How do you get one small protein to hold a surface that is greasy in one place and charged in the next? That was the problem posed by this site on a PemK/MazF family toxin, from a type II toxin-antitoxin system of Alphaproteobacteria. A helix offered leucine and alanines, while nearby strands and loops presented aspartate, arginine and polar backbone.

The target: MTFEPFDVVVLPFPYSDRLAEKRRPALVVSAAGMGASLERLWVAMITTDRDRRLFGDASIGDPDAAGLPAASIIRASKIATIELTHVVRRAGRLATADQDAARLALKACAGF

The starting binder, a nanobody: EVQLVESGGGLVQAGGSLRLSCVASGIPLGNGQMAWYRQPPGNERDWVATIIYRFSSYADSVKGRFTVSRDNAKNTLYLQMNSLEPEDTATYYCWDGYNRIWGQGTLVTVSS

The predicted pose of the binder on its target:
């Protein structure tokens, strides 16, 4: 099973106060070669829209393409390393405009 | 009440320039995600440009000709369009990713 940058995957995210260890969507931000070589992914948190926005948040304009049931944001400031075996499924892939928004958000957070 | 109002559209000859404005009211634009889209006559709405913080990206068809910027003191998003081509004819919309709001649109017609 191979994952590309900007795939949306479902995995258990252990650090949510309300939904600890529940399956949640996350955005793959690592290169496909990293998953193949190290059996790991870097993922950015996807959460539903909230009143408070954080630096590096980007709204997903096309949630259907991403396989998301609700209006959601990419929280580029919250990156996790996930073992490939913990991925439950691929839910979808960001539409082109959302991929570009994600790139800008990640760039802002990464400092490059 | 949050509102986006585009202006600056009109008829322009090929090779000419226009500057579009999108004035936000009811909430500051800040450094959040804003974008320009366009809808050519009889076609789907296409992504044009996105700005998050100070970083911007562009559709391939407009790279090098269009520049997105914002002026937070005026609560305004801009799209500078240079070297306009007939294929740029469309209604241009601004989008606020934070509030998920669209403007009403401003028509740009580029004549040969």
């Amino acid at each position: 099973m191979t994952f590309e940058p900007f795939d949306v995957v479902v995995l258990p995210f252990p650090y949510s106060d309300r939904l600890a260890e529940k399956r949640r969507p996350a955005l793959v931000v690592s290169a496909a070669g990293m998953g193949a070589s190290l059996e790991r992914l870097w993922v950015a948190m996807i959460t539903t829209d909230r009143d408070r926005r954080l630096f590096g948040d980007a709204s997903i304009g096309d949630p259907d393409a991403a396989g998301l049931p609700a209006a959601s944001i990419i929280r580029a400031s919250k990156i996790a390393t996930i073992e490939l075996t913990h991925v439950v499924r691929r839910a979808g892939r960001l539409a082109t405009a959302d991929q570009d928004a994600a790139r800008l958000a990640l760039k802002a957070c990464a400092g490059f | 009440e949050v509102q986006l109002v585009e202006s600056g559209g009109g008829l322009v000859q090929a090779g000419g320039s226009l500057r579009l404005s999108c004035v936000a009211s009811g909430i500051p634009l800040g450094n959040g995600q804003m974008a320009w889209y366009r809808q050519p006559p009889g076609n789907e709405r296409d992504w044009v440009a996105t700005i998050i913080y100070r970083f911007s990206s562009y559709a391939d068809s407009v790279k090098g000709r269009f520049t997105v910027s914002r002026d937070n003191a005026k609560n305004t998003l801009y799209l500078q369009m240079n070297s306009l081509e007939p294929e740029d004819t469309a209604t241009y919309y601004c989008w606020d990713g934070y509030n998920r709001i669209w403007g009403q649109g401003t028509l740009v017609t580029v004549s040969s």

Every outcome here reflects a computed picture of the interface, and neither structures nor outcomes were measured. A script made swaps in the best design so far, the template. Numbering is sequential along each chain, with no antibody scheme.

## Mutant 1

T50S+I52A+F55W gave a large predicted loss. All three original CDR2 residues had touched target L104, and the mutant could not be placed reliably. Disturbed helix packing was a plausible cause, though no single swap could be blamed.

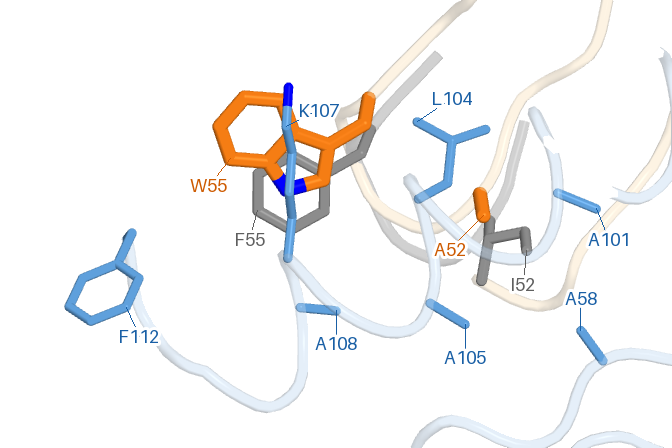
F55W and I52A near target L104 and A108, with old side chains gray, new ones orange and target residues blue. In every panel, a dashed line is a polar contact in that particular model; the text goes by what most predictions agree on, which may be fewer bonds.

## Mutant 2

G32Y left predicted binding about the same. Neither glycine nor tyrosine at this CDR1 position kept hold of the target, and the starting design remained the template.

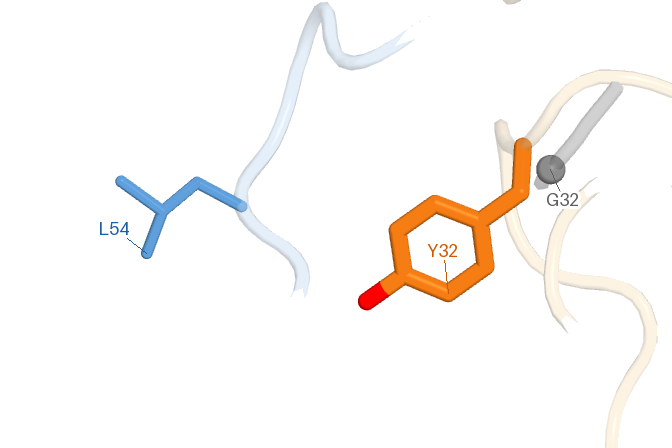
G32Y with target L54.

## Mutant 3

With R100K, predicted affinity decreased. This CDR3 arginine had formed a salt bridge with target D49 and hydrogen bonds to the backbone of target I60 and S72. The lysine mutant had no dependable pose, suggesting that charge alone could not replace arginine's branched array of donors.

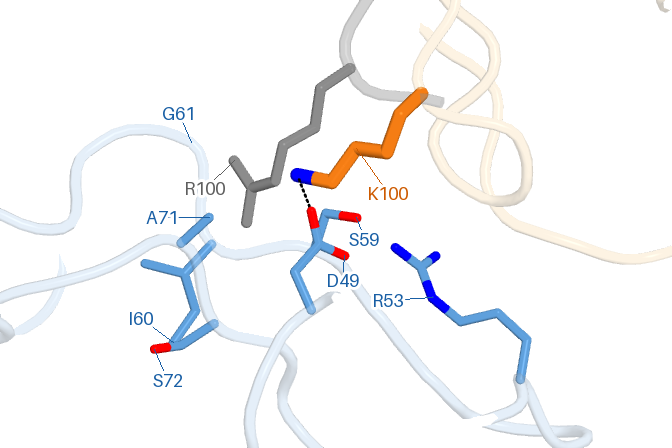
R100K near target D49, I60 and S72.

## Mutant 4

G32Y+Y53W+F55L produced a predicted gain and became the template. In CDR2, W53 kept the tyrosine's contact with target F55 and added target A108, while L55 retained target K107 and A108 but lost L104. Binder Y32 only grazed target R53. Tryptophan's broader ring may have helped, but its contribution was not isolated.

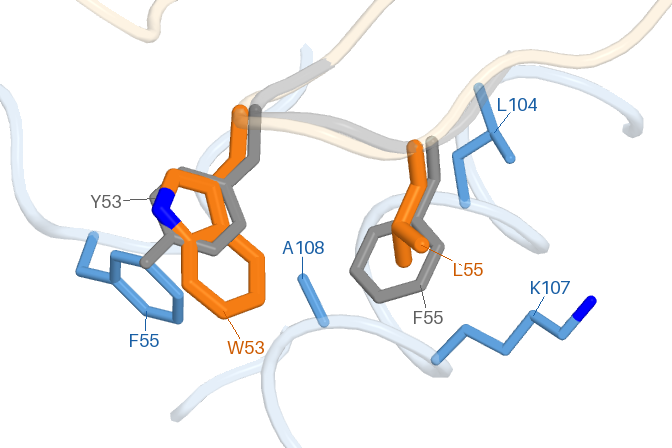
F55L and Y53W beside target F55, K107 and A108.

## Mutant 5

Y98L strengthened predicted binding and was carried forward. The CDR3 leucine still lay against target R53, although the backbone hydrogen bond disappeared. Elsewhere, binder Y32 and I52 reached target A58, and binder W53 traded target A108 for L54. Binder Y32 now hydrogen-bonded to target R53 and S59, so the gain may have come from neighboring loops settling differently.

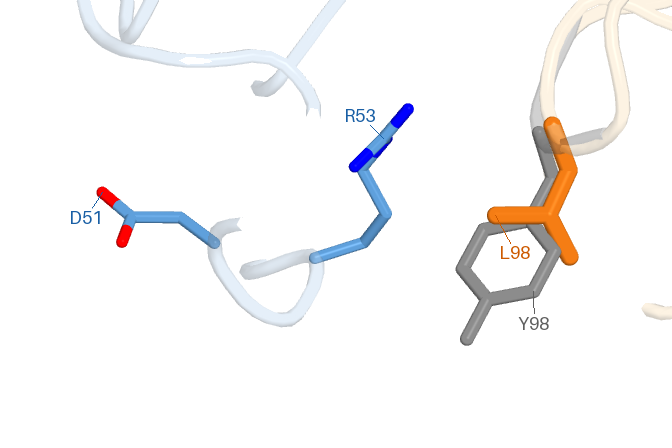
Y98L near target D51 and R53.

## Mutant 6

The double reversion Y32G+W53Y was disfavored by the calculation. Glycine gave up the tyrosine's hydrogen bonds to target R53 and S59, and binder Y53 lacked tryptophan's bond to the backbone of target D57. Either loss could have mattered.

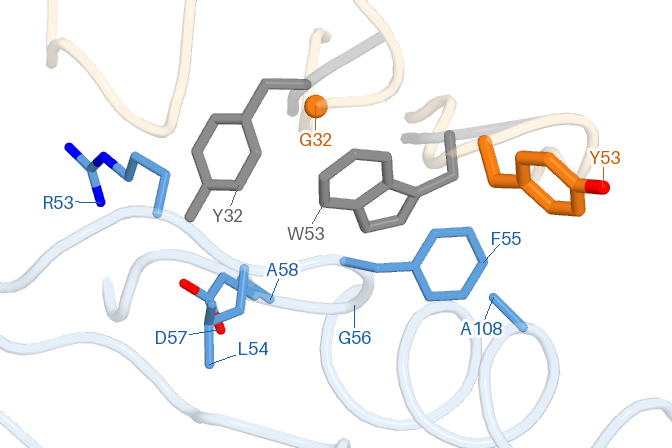
W53Y and Y32G along target R53 through A58.

## Mutant 7

Predicted binding was far weaker with Y32E+T50G+W53L, and no trustworthy pose emerged. The swaps removed two rings from the target's loop and strand, plus a side chain touching target L104. Glutamate may also have been unwelcome near target D57.

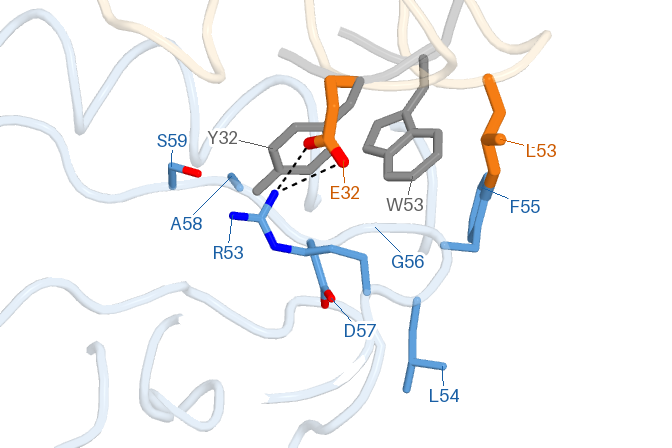
Y32E and W53L near target R53, F55 and D57.

## Mutant 8

L55F+S57G+L98M was computed to be about neutral, so the template stayed. Binder F55 covered the same helix residues as leucine, G57 only brushed the helix, and M98 gained a backbone hydrogen bond to target R53. Binder Y32 lost its bond to that arginine, so gains and losses perhaps cancelled.

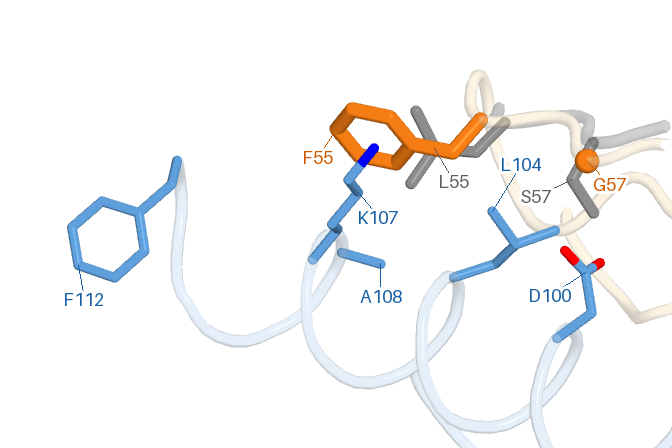
L55F and S57G beside target D100, L104 and K107.

## Mutant 9

For L55F+S57A+L98Y, predicted affinity decreased sharply. Both CDR2 positions kept their helix contacts, but binder Y98 bonded to target R50, and binder R100 sat near that same positive residue. Repulsion may have contributed. Binder Y32 also lost contacts, though it had done so in the previous mutant without a net penalty.

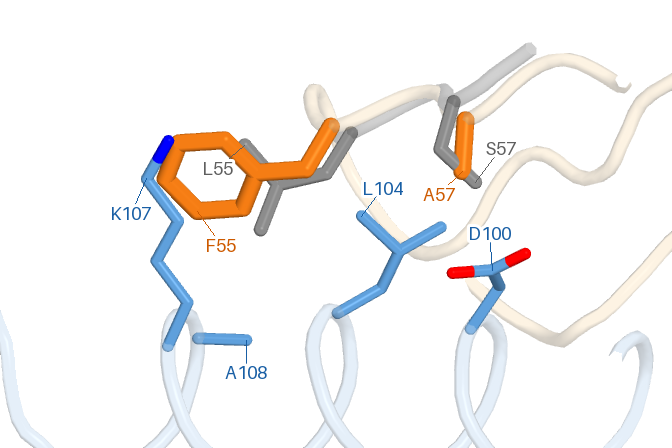
L55F and S57A beside target D100, L104 and A108.

## Mutant 10

I52D+S57W was strongly disfavored by the calculation, which found no convincing placement. Binder I52 had rested on target A58 and L104, nonpolar company for an aspartate. Tryptophan may also have crowded the space that binder S57 occupied beside target L104.

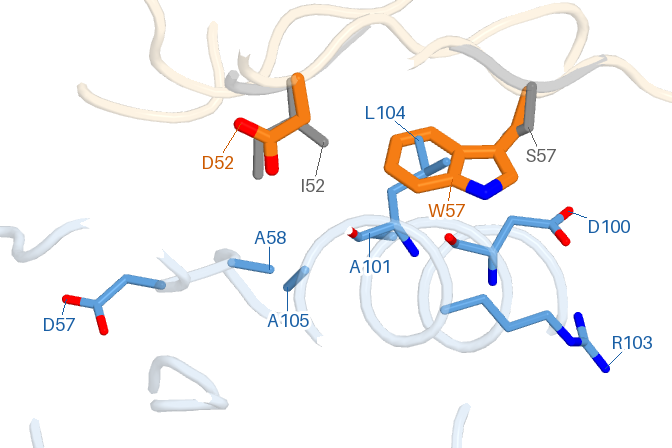
I52D and S57W, laid onto the template's pose, near target A58 and L104.

## Mutant 11

R100I brought a large predicted loss. Isoleucine touched target R50 but could supply neither the salt bridge to target D49 nor the bonds to the target's backbone. The binder shifted and its Y32 lost contacts, as though the arginine had been an anchor.

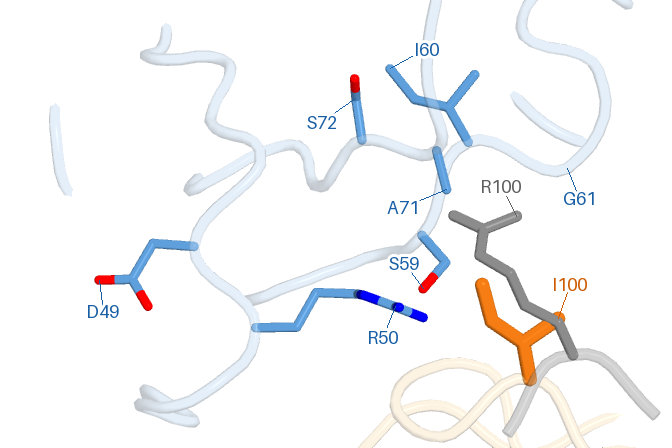
R100I near target D49, R50 and S72.

## Mutant 12

Y32H weakened predicted binding. Tyrosine had spanned target R53, D57, A58 and S59, whereas histidine made no lasting contact, perhaps for lack of reach. Binder W53 also lost its bond to the backbone of target D57.

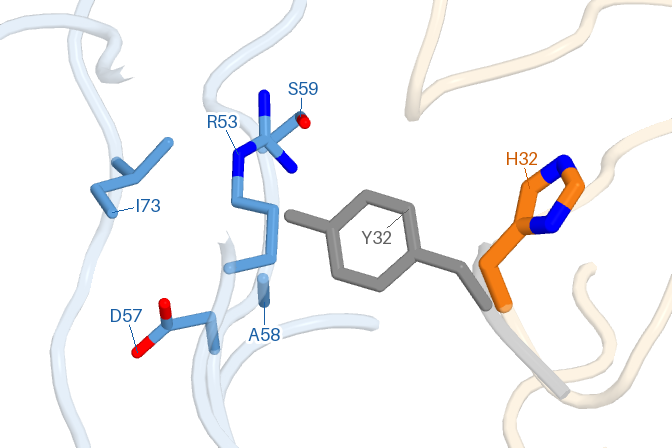
Y32H near target R53, D57 and S59.

## Mutant 13

T50F+R54A+R100K was computed to be highly unfavorable and gave no reliable pose. Binder R54 had made no consistent contact, and lysine at position 100 had already been disfavored alone. A bulky phenylalanine against target L104 may have added to the cost.

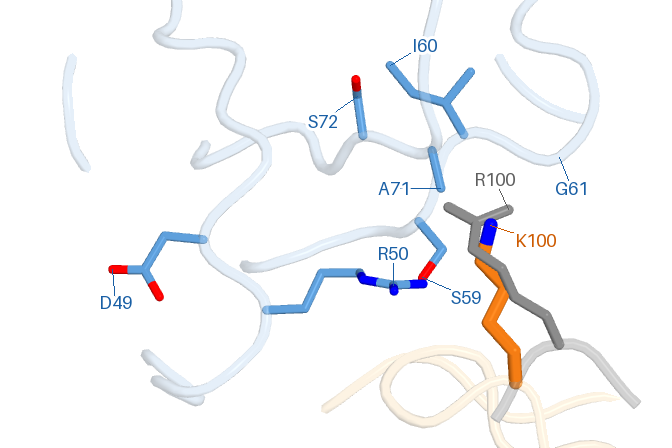
R100K with target D49, I60 and S72.

## Mutant 14

Predicted affinity decreased with I52Y+R100M. Binder Y52 gained hydrogen bonds to the backbone of target G56 and D57, while methionine kept target A71 but lost arginine's polar links. The tyrosine may have partly compensated, although neither swap was tried alone.

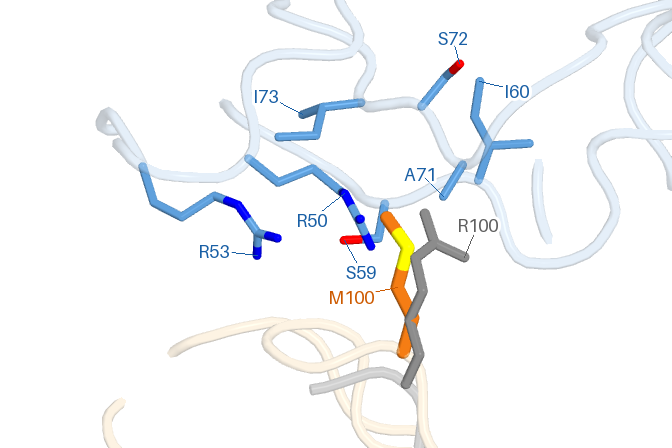
R100M near target R50, S59 and A71.

## Mutant 15

R100Q made predicted binding much weaker. Glutamine lay against target R50 and S59, without the salt bridge or backbone bonds. Being polar was apparently not enough.

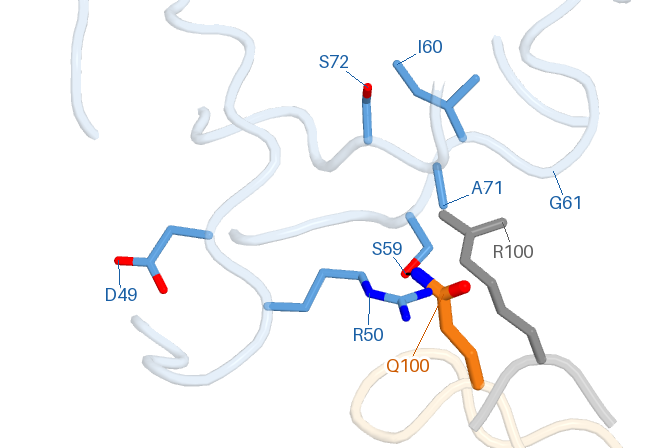
R100Q near target D49, R50 and S59.

## Mutant 16

S57V came out as a predicted loss. Valine touched target L104 just as serine had, but the binder moved and its Y32 lost contacts with target R53, D57 and A58. A branched side chain may have fitted poorly against the helix.

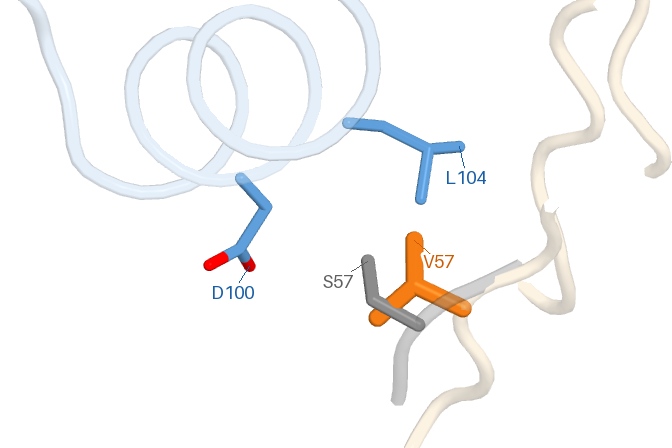
S57V beside target D100 and L104.

## Mutant 17

The calculation heavily disfavored W53Y+S57A+R100K. Lysine merely skimmed target S59 and S72, with no bridge to D49, and tyrosine lacked the bond to the backbone of target D57. Alanine kept its contact with target L104. The lost polar links probably added up.

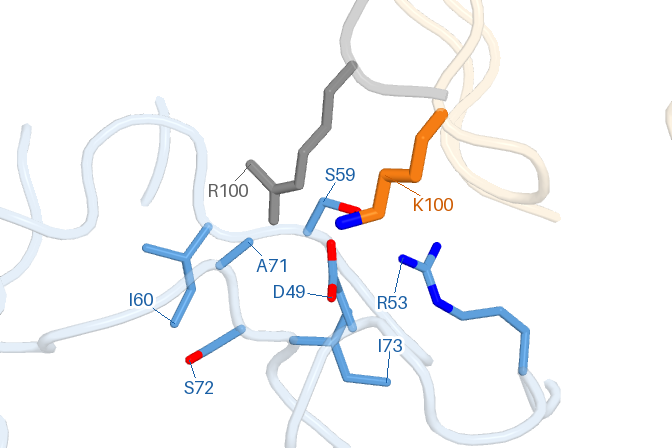
R100K near target D49, S59 and S72.

## Mutant 18

W53F was computed to be unfavorable. Phenylalanine retained target F55 but lost target L54, G56 and the backbone bond to D57. This lone swap suggested that tryptophan's size, its ring NH, or both were useful.

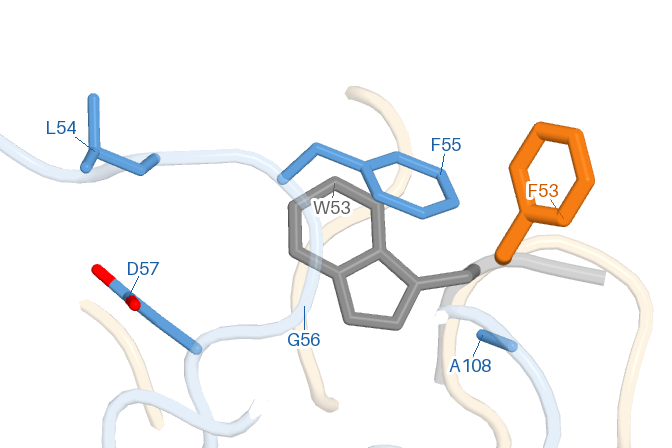
W53F near target L54, F55 and D57.

## Mutant 19

M34S+Y58S gave a large predicted gain and became the template. Neither position, in CDR1 and CDR2 respectively, made steady contact with the target before or after. Binder S57 gained a hydrogen bond to target D100, possibly through a loop adjustment, but the contacts did not explain so large a change.

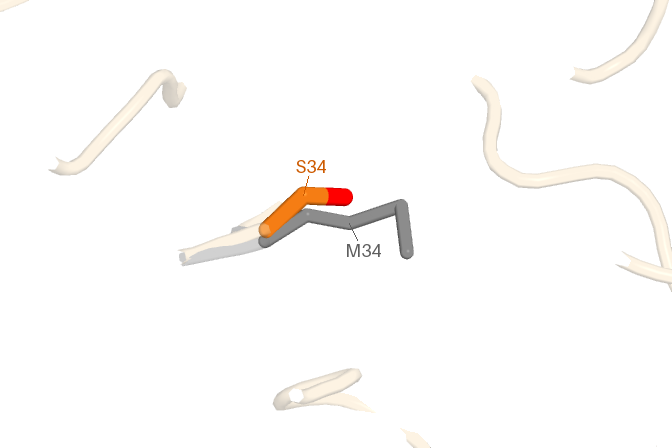
M34S, with no target residue close enough to draw.

## What this target wants

That last template was the best design overall, carrying G32Y+M34S+Y53W+F55L+Y58S+Y98L, with predicted binding far stronger than at the start.

Its sequence: EVQLVESGGGLVQAGGSLRLSCVASGIPLGNYQSAWYRQPPGNERDWVATIIWRLSSSADSVKGRFTVSRDNAKNTLYLQMNSLEPEDTATYYCWDGLNRIWGQGTLVTVSS

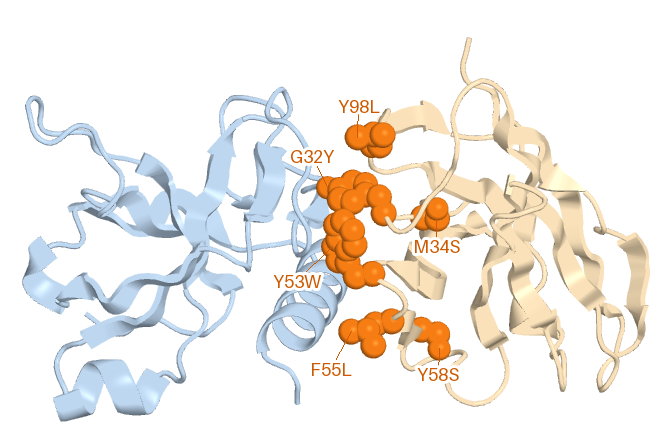
The final complex, with the target pale blue, the binder pale orange and side chains changed from the start as orange spheres.

So what did the predictions favor? The clearest preference was arginine at binder position 100, pairing with target D49 and bonding to the backbone of target I60 and S72. They also favored rings that could both pack and hydrogen-bond: binder Y32 at target R53 and S59, and binder W53 along target L54 to D57. Context mattered, since Y32 made no difference when first introduced alone.

Along the target helix, the favored binder placed modest side chains, T50, I52 and L55, around target L104, with a small serine at 57 reaching target D100. Leucine at binder position 98 suited target R53, and serines at binder positions 34 and 58 were favored as a pair.

The predictions argued against replacing binder R100, shrinking the rings at 32 or 53, or putting valine at 57. Less certainly, because those swaps came in groups, they also argued against charge at binder position 52 and large rings at 50 or 57.